# Reading a nanobody interface on 3-hydroxyacyl-ACP dehydratase

The starting design is a nanobody modelled against a strand-and-loop surface of 3-hydroxyacyl-ACP dehydratase from Elusimicrobiaceae. All structures and changes in binding described here come from computation, not experiment.

Target: MSLETALKNCFTGRRENRFLYLIPPGFPAFEGHFPGNPLLPAVCQTGLCADALSRQEGKPLEISAVARAKFMRPVLPGAQVQITLTPRPDGKTLCELADPISGQKFSQIIVQVKERV

Starting nanobody: QVKLQESGGGLVQPGESLTLSCAVSVRLFGDWALGWYRQAPGKQREMVASILSSGSMFYLDSVKGRFTVSRDNTKNTVKLQMNSLKPEDTAIYYCNAFGFEGDYARNYWGQGTQVTVSS

Co-folded model of the target and the binder:
Amino acid sequence: MSLETALKNCFTGRRENRFLYLIPPGFPAFEGHFPGNPLLPAVCQTGLCADALSRQEGKPLEISAVARAKFMRPVLPGAQVQITLTPRPDGKTLCELADPISGQKFSQIIVQVKERV
Amino acid sequence: QVKLQESGGGLVQPGESLTLSCAVSVRLFGDWALGWYRQAPGKQREMVASILSSGSMFYLDSVKGRFTVSRDNTKNTVKLQMNSLKPEDTAIYYCNAFGFEGDYARNYWGQGTQVTVSS
Repeated sequence: MSLETALKNCFTGRRENRFLYLIPPGFPAFEGHFPGNPLLPAVCQTGLCADALSRQEGKPLEISAVARAKFMRPVLPGAQVQITLTPRPDGKTLCELADPISGQKFSQIIVQVKERV
Repeated sequence: QVKLQESGGGLVQPGESLTLSCAVSVRLFGDWALGWYRQAPGKQREMVASILSSGSMFYLDSVKGRFTVSRDNTKNTVKLQMNSLKPEDTAIYYCNAFGFEGDYARNYWGQGTQVTVSS
């Protein structure tokens, strides 16, 4: 199973520009990242952003660039994650990852996407 | 009012099995992520198993091959089959439903059921 498919399978729901995901304790990307201290890699967080954008736009999108990323809290095994998508004037998208219940922020990622051919 | 009602906990010997069951009264049950969490004394609550609306199932590494989560969307229940129980599995087990209720993300929790595996 590809990492992209595994990320898509974590999706649990959407309301407008907010997308919920559940990151299970056995999620493949935790293996080796890092022993004794499992954290969701940055590439998985941008992958979730691409999945949320693809769902919002109704077509397959992939990340063509990451303009900025700020990581405030690690995403741990079992985490519940809400992604909020905000369009920017420059055509990029701000993706905010947070705990949907507490509001505590995991990351803020500014991405540019392109349609997958 | 949303209710999650666990049953099936108890005291067992190592190597024995238990089935936990949870009746969940959320609207549109099939849209919710369902899970089982546990908390041992002095430890943080941890996700043991989850089953998403898609049917995808996930497990804590220490219970893989021994525990099986399932859901019945007609009876609005989620179950945890626990085989080959070990003293390390001793904890209060909580049922959880996670999803949108209207415009709000919600976590609903059961009261918990004690599972004790004698040492």

Numbering is sequential along each chain, not by an antibody scheme. The nanobody's CDR3 lies across target residues Gly13 to Arg15, Arg18, Leu20 and Gln80. Its CDR2 and nearby framework cover target Cys10, Thr12, Leu22, Pro24 and Pro25.

Every substitution is in the nanobody, and each variant is compared with its parent, the best design so far.

## 1. Leu52 to Met, Phe100 to Trp

Leu52 in CDR2 rests on target Cys10, Thr12 and Leu22, while Phe100 in CDR3 covers target Gly13, Arg14, Arg15, Arg18 and Leu20. What do a more flexible chain and a larger ring do?

The pair is computed to be favorable and becomes the parent. Met52 retains only target Leu22, but Trp100 keeps the old packing and hydrogen-bonds to the target's Gly13 backbone. Elsewhere, binder Ser56 gains a hydrogen bond to target Asn9. The indole NH, a donor that Phe lacks, may help, though neither substitution is tested alone.

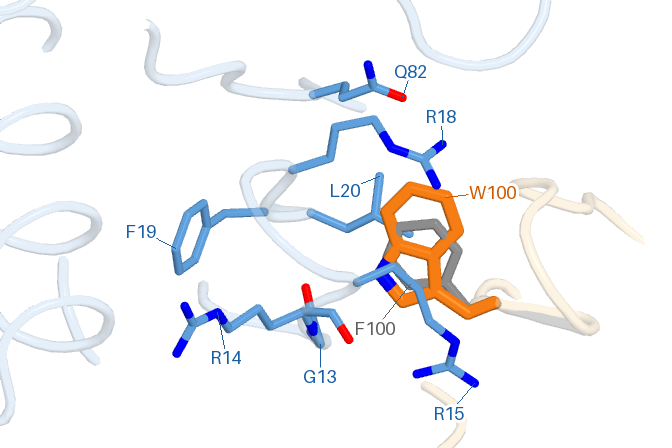
Phe100 to Trp beside target Gly13, Arg14, Arg15 and Arg18, with the old side chain gray, the new one orange and target residues blue. These views use one predicted model apiece and draw its polar contacts as dashes; only those that persist from model to model count as bonds in the text.

## 2. Gly99 to Tyr, Trp100 to Ile

Gly99 in CDR3 only grazes target Thr12 and Leu20, whereas Trp100 spreads over the target's arginine patch. What happens when the ring moves one position earlier?

This variant is computed to be strongly unfavorable, and no reliable binding pose emerges. Ile offers neither a flat face nor a side-chain donor, and Tyr may not fit where glycine sat. Either could be responsible.

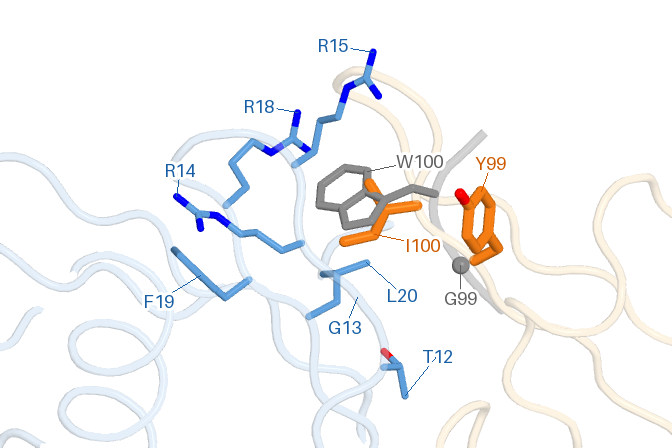
Gly99 to Tyr and Trp100 to Ile, with target Thr12 through Arg15, Arg18 and Leu20.

## 3. Ser56 to Ala, Phe58 to Tyr

In CDR2, Ser56 hydrogen-bonds to target Asn9, and Phe58 lies against target Asn9 and Pro24. What comes of removing one hydroxyl and adding another?

The exchange is computed to be about neutral, so the parent stays. Ala56 has no lasting target contact, and Tyr58 keeps only target Pro24. The serine's hydrogen bond seems dispensable, unless the tyrosine offsets its loss.

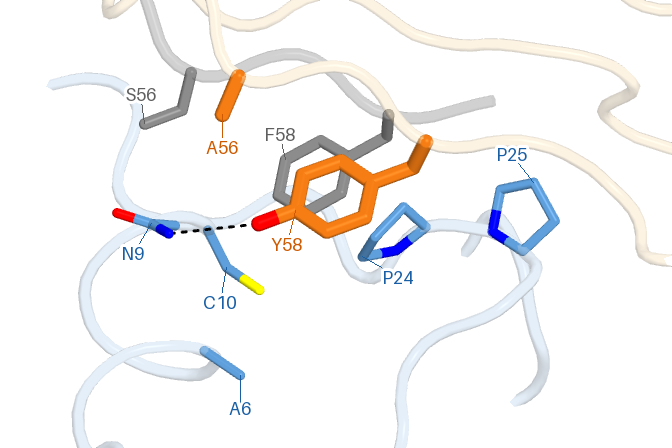
Ser56 to Ala and Phe58 to Tyr near target Asn9, Cys10, Pro24 and Pro25.

## 4. Ser56 to Tyr, Arg106 to Tyr

Ser56 bonds to target Asn9, and Arg106 in CDR3 just brushes target Ile101. How do two tyrosines fare here?

Their computed effect is essentially neutral, and neither is kept. Tyr56 trades the hydrogen bond for packing on target Met1 and Asn9, while Tyr106 remains as peripheral as the arginine. Both positions probably have room to spare.

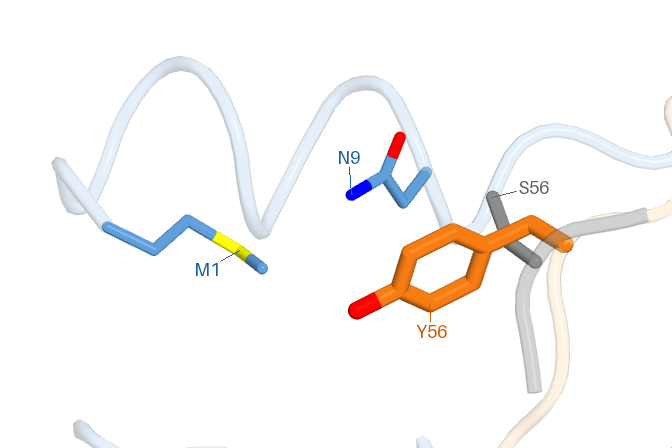
Ser56 to Tyr alongside target Met1 and Asn9.

## 5. Trp100 to Tyr, Asp103 to Gly

Trp100 bonds to the target's Gly13 backbone and lies on its arginines, and Asp103 in CDR3 bonds through its own backbone to target Arg18. How does the loop respond to a different ring and a lost carboxylate?

Binding is computed to be roughly unchanged, and the parent is retained. Tyr100 covers the same patch and hydrogen-bonds to target Gln82 instead. Gly103 preserves the bond to target Arg18, which needs no side chain. Either polar aromatic ring appears to serve at binder position 100.

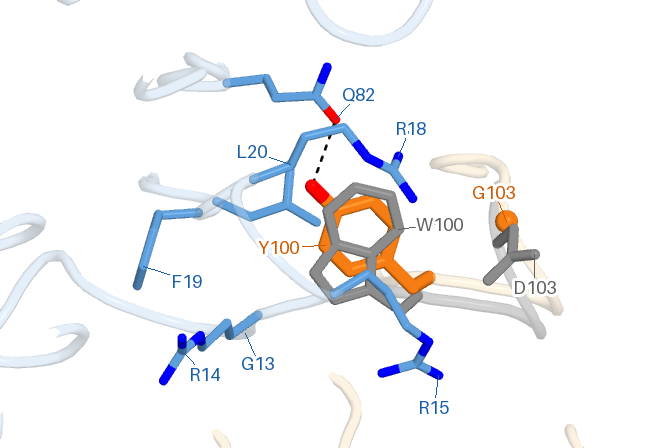
Trp100 to Tyr and Asp103 to Gly, with target Gly13, Arg15, Arg18 and Gln82.

## 6. Phe58 to Leu, Gly99 to Arg

Phe58 meets target Asn9 and Pro24, and Gly99 sits lightly over target Thr12 and Leu20. What follows from an aliphatic group at the first site and a long cation at the second?

The result is computed to be very unfavorable, with no dependable placement of the nanobody. Arg99 may crowd the interface and bring positive charge near the target's arginines, but the missing ring at binder position 58 could also matter.

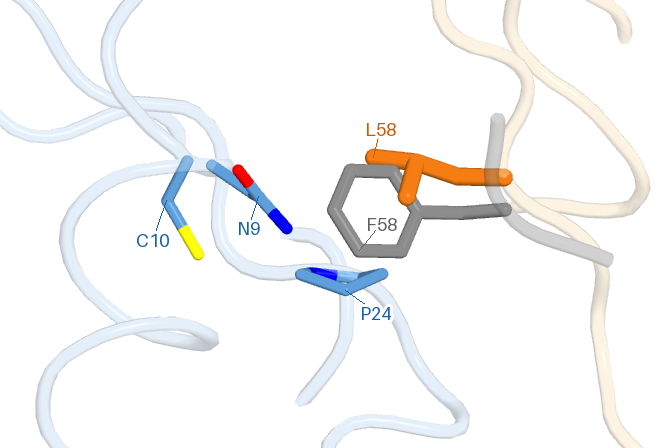
Phe58 to Leu near target Asn9, Cys10 and Pro24.

## 7. Met52 to His, Asn107 to Tyr

Met52 lies on target Leu22, while Asn107 in CDR3 hydrogen-bonds to target Gln80 and touches target Ile101. What is the effect of a ring at each position?

Together they are computed to be highly unfavorable and are discarded. His52 contacts target Cys10 and Leu22, and Tyr107 preserves the asparagine's contacts while also packing on target Gln80. The contacts alone do not explain the drop, although a polar imidazole may suit the greasy leucine poorly.

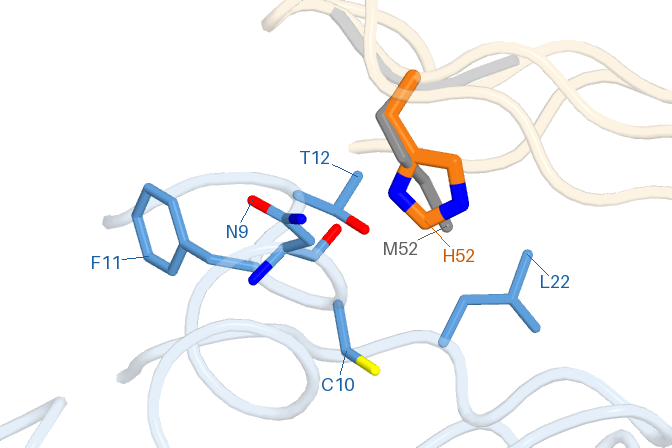
Met52 to His beside target Cys10, Thr12 and Leu22.

## 8. Phe58 to Asn, Ala105 to Lys

Phe58 packs against target Asn9 and Pro24, and Ala105 in CDR3 against target Leu20 and Pro100. How does the interface take two polar replacements?

The variant is computed to be markedly unfavorable. Asn58 keeps only target Pro24. Lys105 hydrogen-bonds to target Gln82 and the Pro100 backbone, but its charge lands near target Arg18. Binder Asp103 loses its bond to that arginine, and binder Ser56 its bond to target Asn9. Repulsion and the lost ring plausibly outweigh the new bonds.

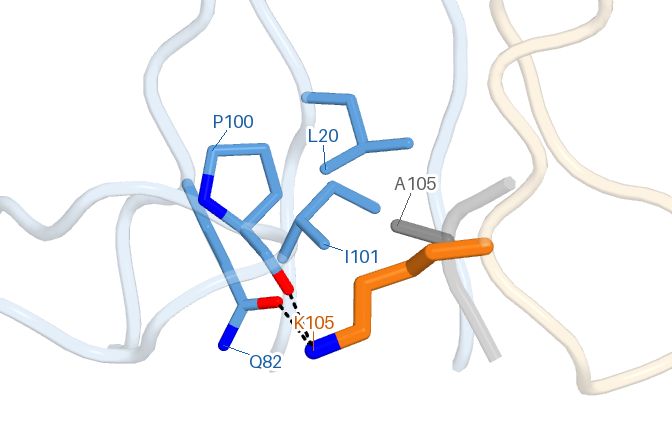
Ala105 to Lys with target Leu20, Gln82, Pro100 and Ile101.

## 9. Ser53 to Ile, Phe58 to Tyr

Ser53 in CDR2 scarcely reaches target Thr12, and Phe58 touches target Asn9 and Pro24. What do a branched hydrophobe and an added hydroxyl bring?

This combination is computed to be favorable, giving a new parent. Ile53 packs on target Phe11 and Thr12, Tyr58 stays on target Pro24, and binder Met52 now also reaches target Asn9 and Pro24. Since Tyr58 appeared in a neutral variant earlier, the isoleucine's added nonpolar contact is the likelier contributor, though it is not isolated.

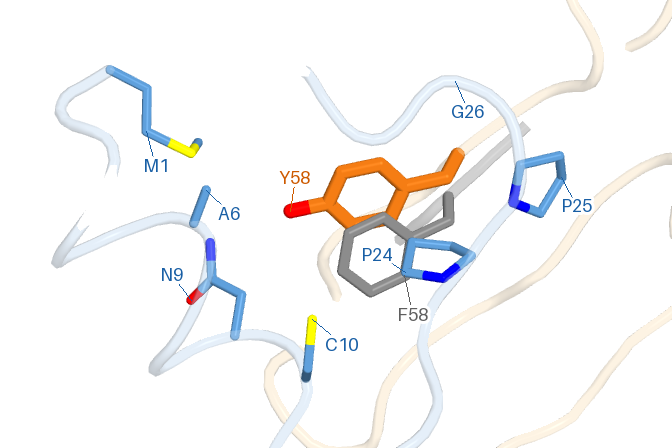
Phe58 to Tyr among target Ala6, Asn9, Pro24 and Pro25.

## 10. Asp31 to Leu, Phe98 to Trp

Asp31 in CDR1 skims target Thr12, while Phe98 in CDR3 nestles among target Thr12, Leu20, Leu22, Gln80 and Pro100. What does more hydrophobic bulk do?

The change is computed to be strongly unfavorable. Neither new residue holds a stable target contact, and binder Ile53 loses target Phe11. Tryptophan may be too large for the phenylalanine's niche and displace the nanobody, though Leu31 may share responsibility.

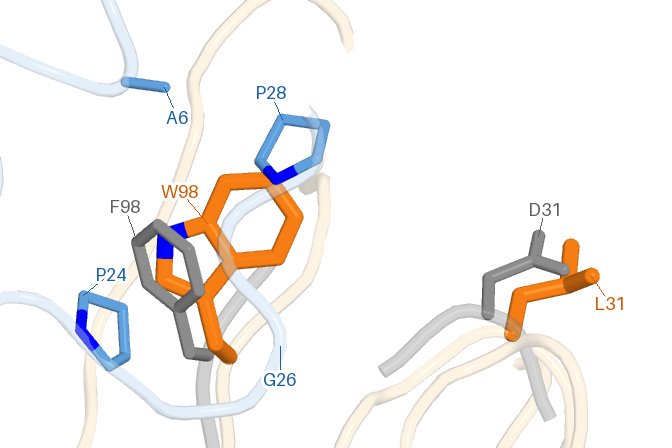
Asp31 to Leu and Phe98 to Trp, with the old binder laid onto the new pose and target Ala6, Pro24, Gly26 and Pro28 drawn.

## 11. Ser50 to Met, Ser56 to Gln

Ser50 in CDR2 makes only glancing contact with target Leu22 and Pro24, and Ser56 bonds to target Asn9. What happens when both grow longer?

Lengthening them is computed to be unfavorable, so both serines remain. Met50 packs on target Leu22, while Gln56 touches target Asn9 without a hydrogen bond. Earlier variants gave up that bond at no net cost, so crowding by Met50 is a reasonable but unproven explanation.

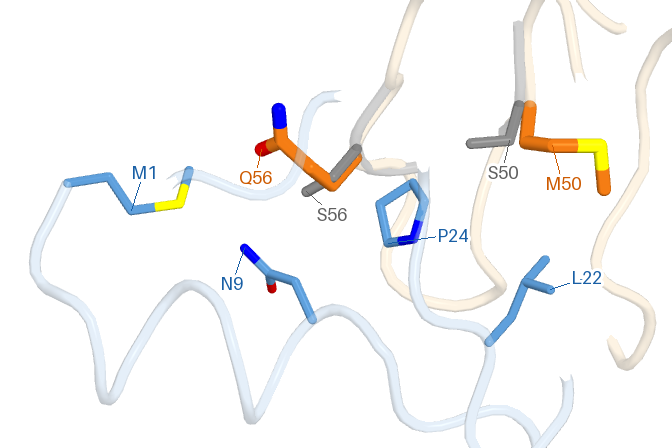
Ser50 to Met and Ser56 to Gln near target Met1, Asn9, Leu22 and Pro24.

## 12. Tyr58 to Val, Asn107 to Thr

Tyr58 rests on target Pro24, and Asn107 bonds to target Gln80 while packing against it and target Ile101. How do compact, branched side chains compare?

They are computed to be unfavorable and are not adopted. Val58 still touches target Pro24, and Thr107 keeps the hydrogen bond but no longer packs on target Gln80. Aromatic faces pair well with proline rings, so valine may make a poorer version of the same contact.

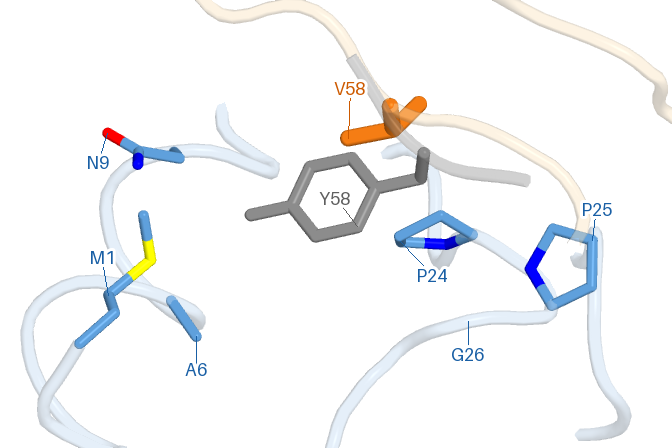
Tyr58 to Val with target Asn9, Pro24, Pro25 and Gly26.

## 13. Phe98 to Gln, Trp100 to Glu

Phe98 covers target Leu20 and Leu22, and Trp100 lies against target Arg14, Arg15 and Arg18. What results from replacing these rings with an amide and an acid?

The swap is computed to be severely unfavorable and yields no trustworthy pose. Glutamate could in principle pair with arginine, but any such attraction apparently cannot make up for losing both broad packing surfaces.

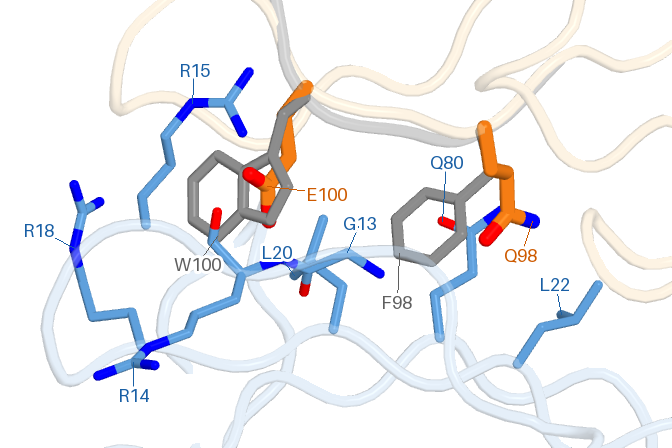
Phe98 to Gln and Trp100 to Glu, with the variant laid onto the earlier design's pose beside target Arg15, Arg18, Leu20 and Leu22.

## 14. Ser56 to Leu, Gly99 to Tyr

Ser56 bonds to target Asn9, and Gly99 hardly meets target Thr12 and Leu20. What does bulk at both sites do while Trp100 stays in place?

Again the outcome is computed to be very unfavorable, without a credible pose. Binder position 56 has already accepted a large tyrosine, whereas every variant replacing Gly99 has lost its pose. The loop probably needs glycine's small size or backbone freedom.

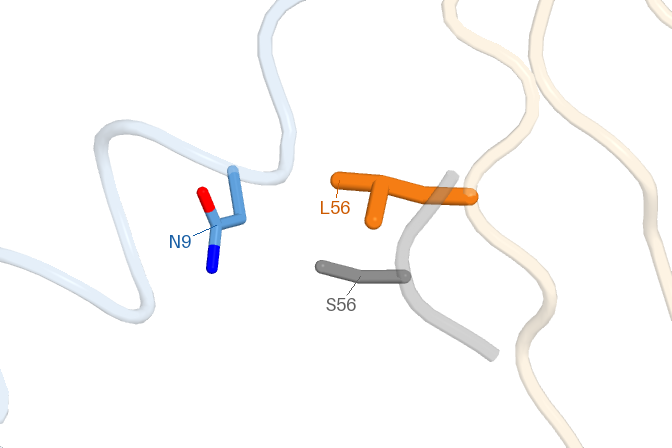
Ser56 to Leu next to target Asn9.

## 15. Leu28 to Asn, Glu101 to Asp

Neither Leu28 in CDR1 nor Glu101 in CDR3 has a persistent target contact. What effect, if any, comes from changing them?

The pair is computed to be favorable and is carried forward. Neither new residue engages the target either. Elsewhere, binder Ser54 gains a hydrogen bond to the target's Asn9 backbone and binder Tyr58 reaches target Phe27, while some other packing is lost. A shift in loop shape is possible, but direct contacts do not account for the gain.

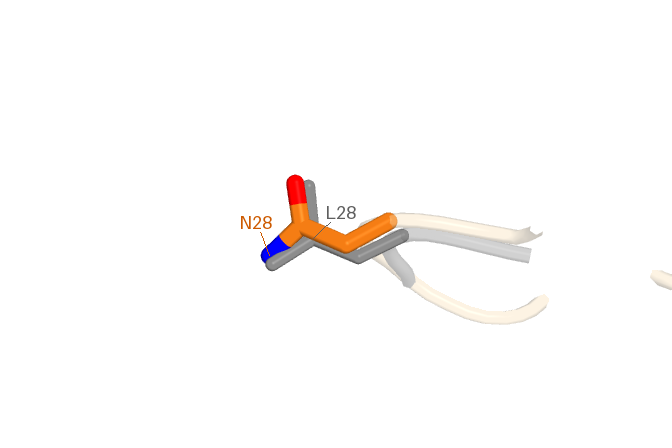
Leu28 to Asn, with no target residue near enough to be drawn.

## 16. Tyr58 to Lys, Arg106 to Gly

Tyr58 now lies on target Pro24 and Phe27, and Arg106 grazes target Ile101. What follows when a lysine is added in CDR2 and an arginine removed from CDR3?

This variant is computed to be unfavorable, and the parent stands. Lys58 keeps only target Pro24, and Gly106 has no steady contact. Binder Ser54 and Ser56 lose their bonds to target Asn9, although binder Tyr37 and Asn96 form new ones to target Gly78 and Gln80. Losing the ring may unsettle CDR2, and glycine may loosen CDR3.

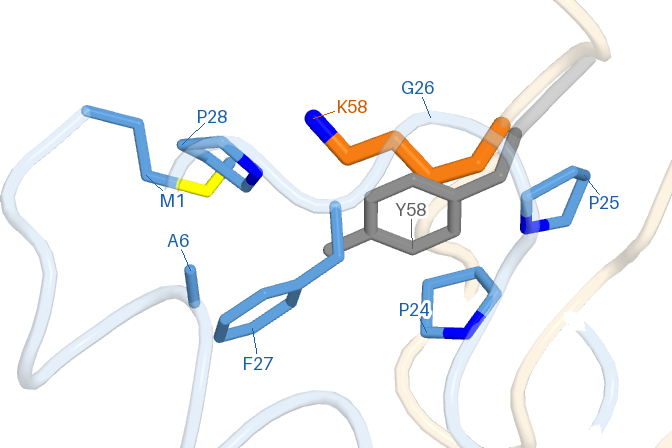
Tyr58 to Lys near target Pro24, Pro25, Phe27 and Pro28.

## What this target wants from a binder

The best design is variant 15, which carries Leu28 to Asn, Leu52 to Met, Ser53 to Ile, Phe58 to Tyr, Phe100 to Trp and Glu101 to Asp. It is computed to be far more favorable than the start, with a confidently predicted interface.

Final nanobody: QVKLQESGGGLVQPGESLTLSCAVSVRNFGDWALGWYRQAPGKQREMVASIMISGSMYYLDSVKGRFTVSRDNTKNTVKLQMNSLKPEDTAIYYCNAFGWDGDYARNYWGQGTQVTVSS

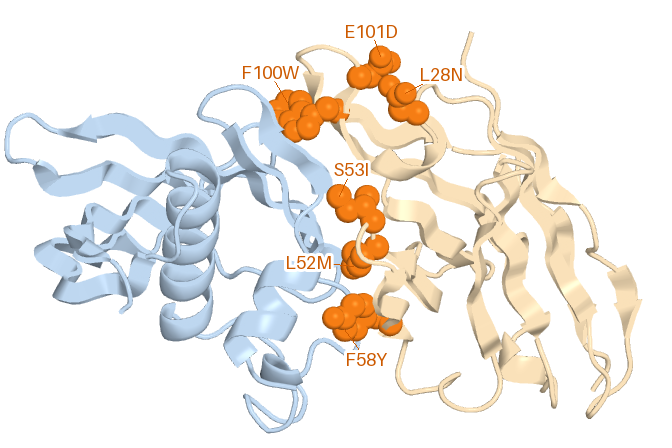
The final complex, with the target pale blue, the binder pale orange and side chains that differ from the start as orange spheres.

In CDR3, the predictions favor Phe98 over target Leu20 and Leu22, glycine at position 99, and Trp or Tyr at position 100 against the target's arginine patch. The binder's backbone at positions 102 and 103 bonds to target Arg15 and Arg18, small Ala105 fits against target Leu20, and Asn107 bonds to target Gln80.

In CDR2, they favor nonpolar Met52 on target Leu22, Ile53 on target Phe11 and Thr12, and an aromatic ring at position 58 on target Pro24, supported by framework Met47. Binder positions 56 and 106 appear more forgiving.

Because the substitutions came in pairs, the cautions are inferences. The predictions favor avoiding bulk at binder positions 50 and 99, anything larger than Phe at 98, a polar ring at 52, positive charge near target Arg18, and the loss of the aromatic rings at binder positions 58, 98 and 100.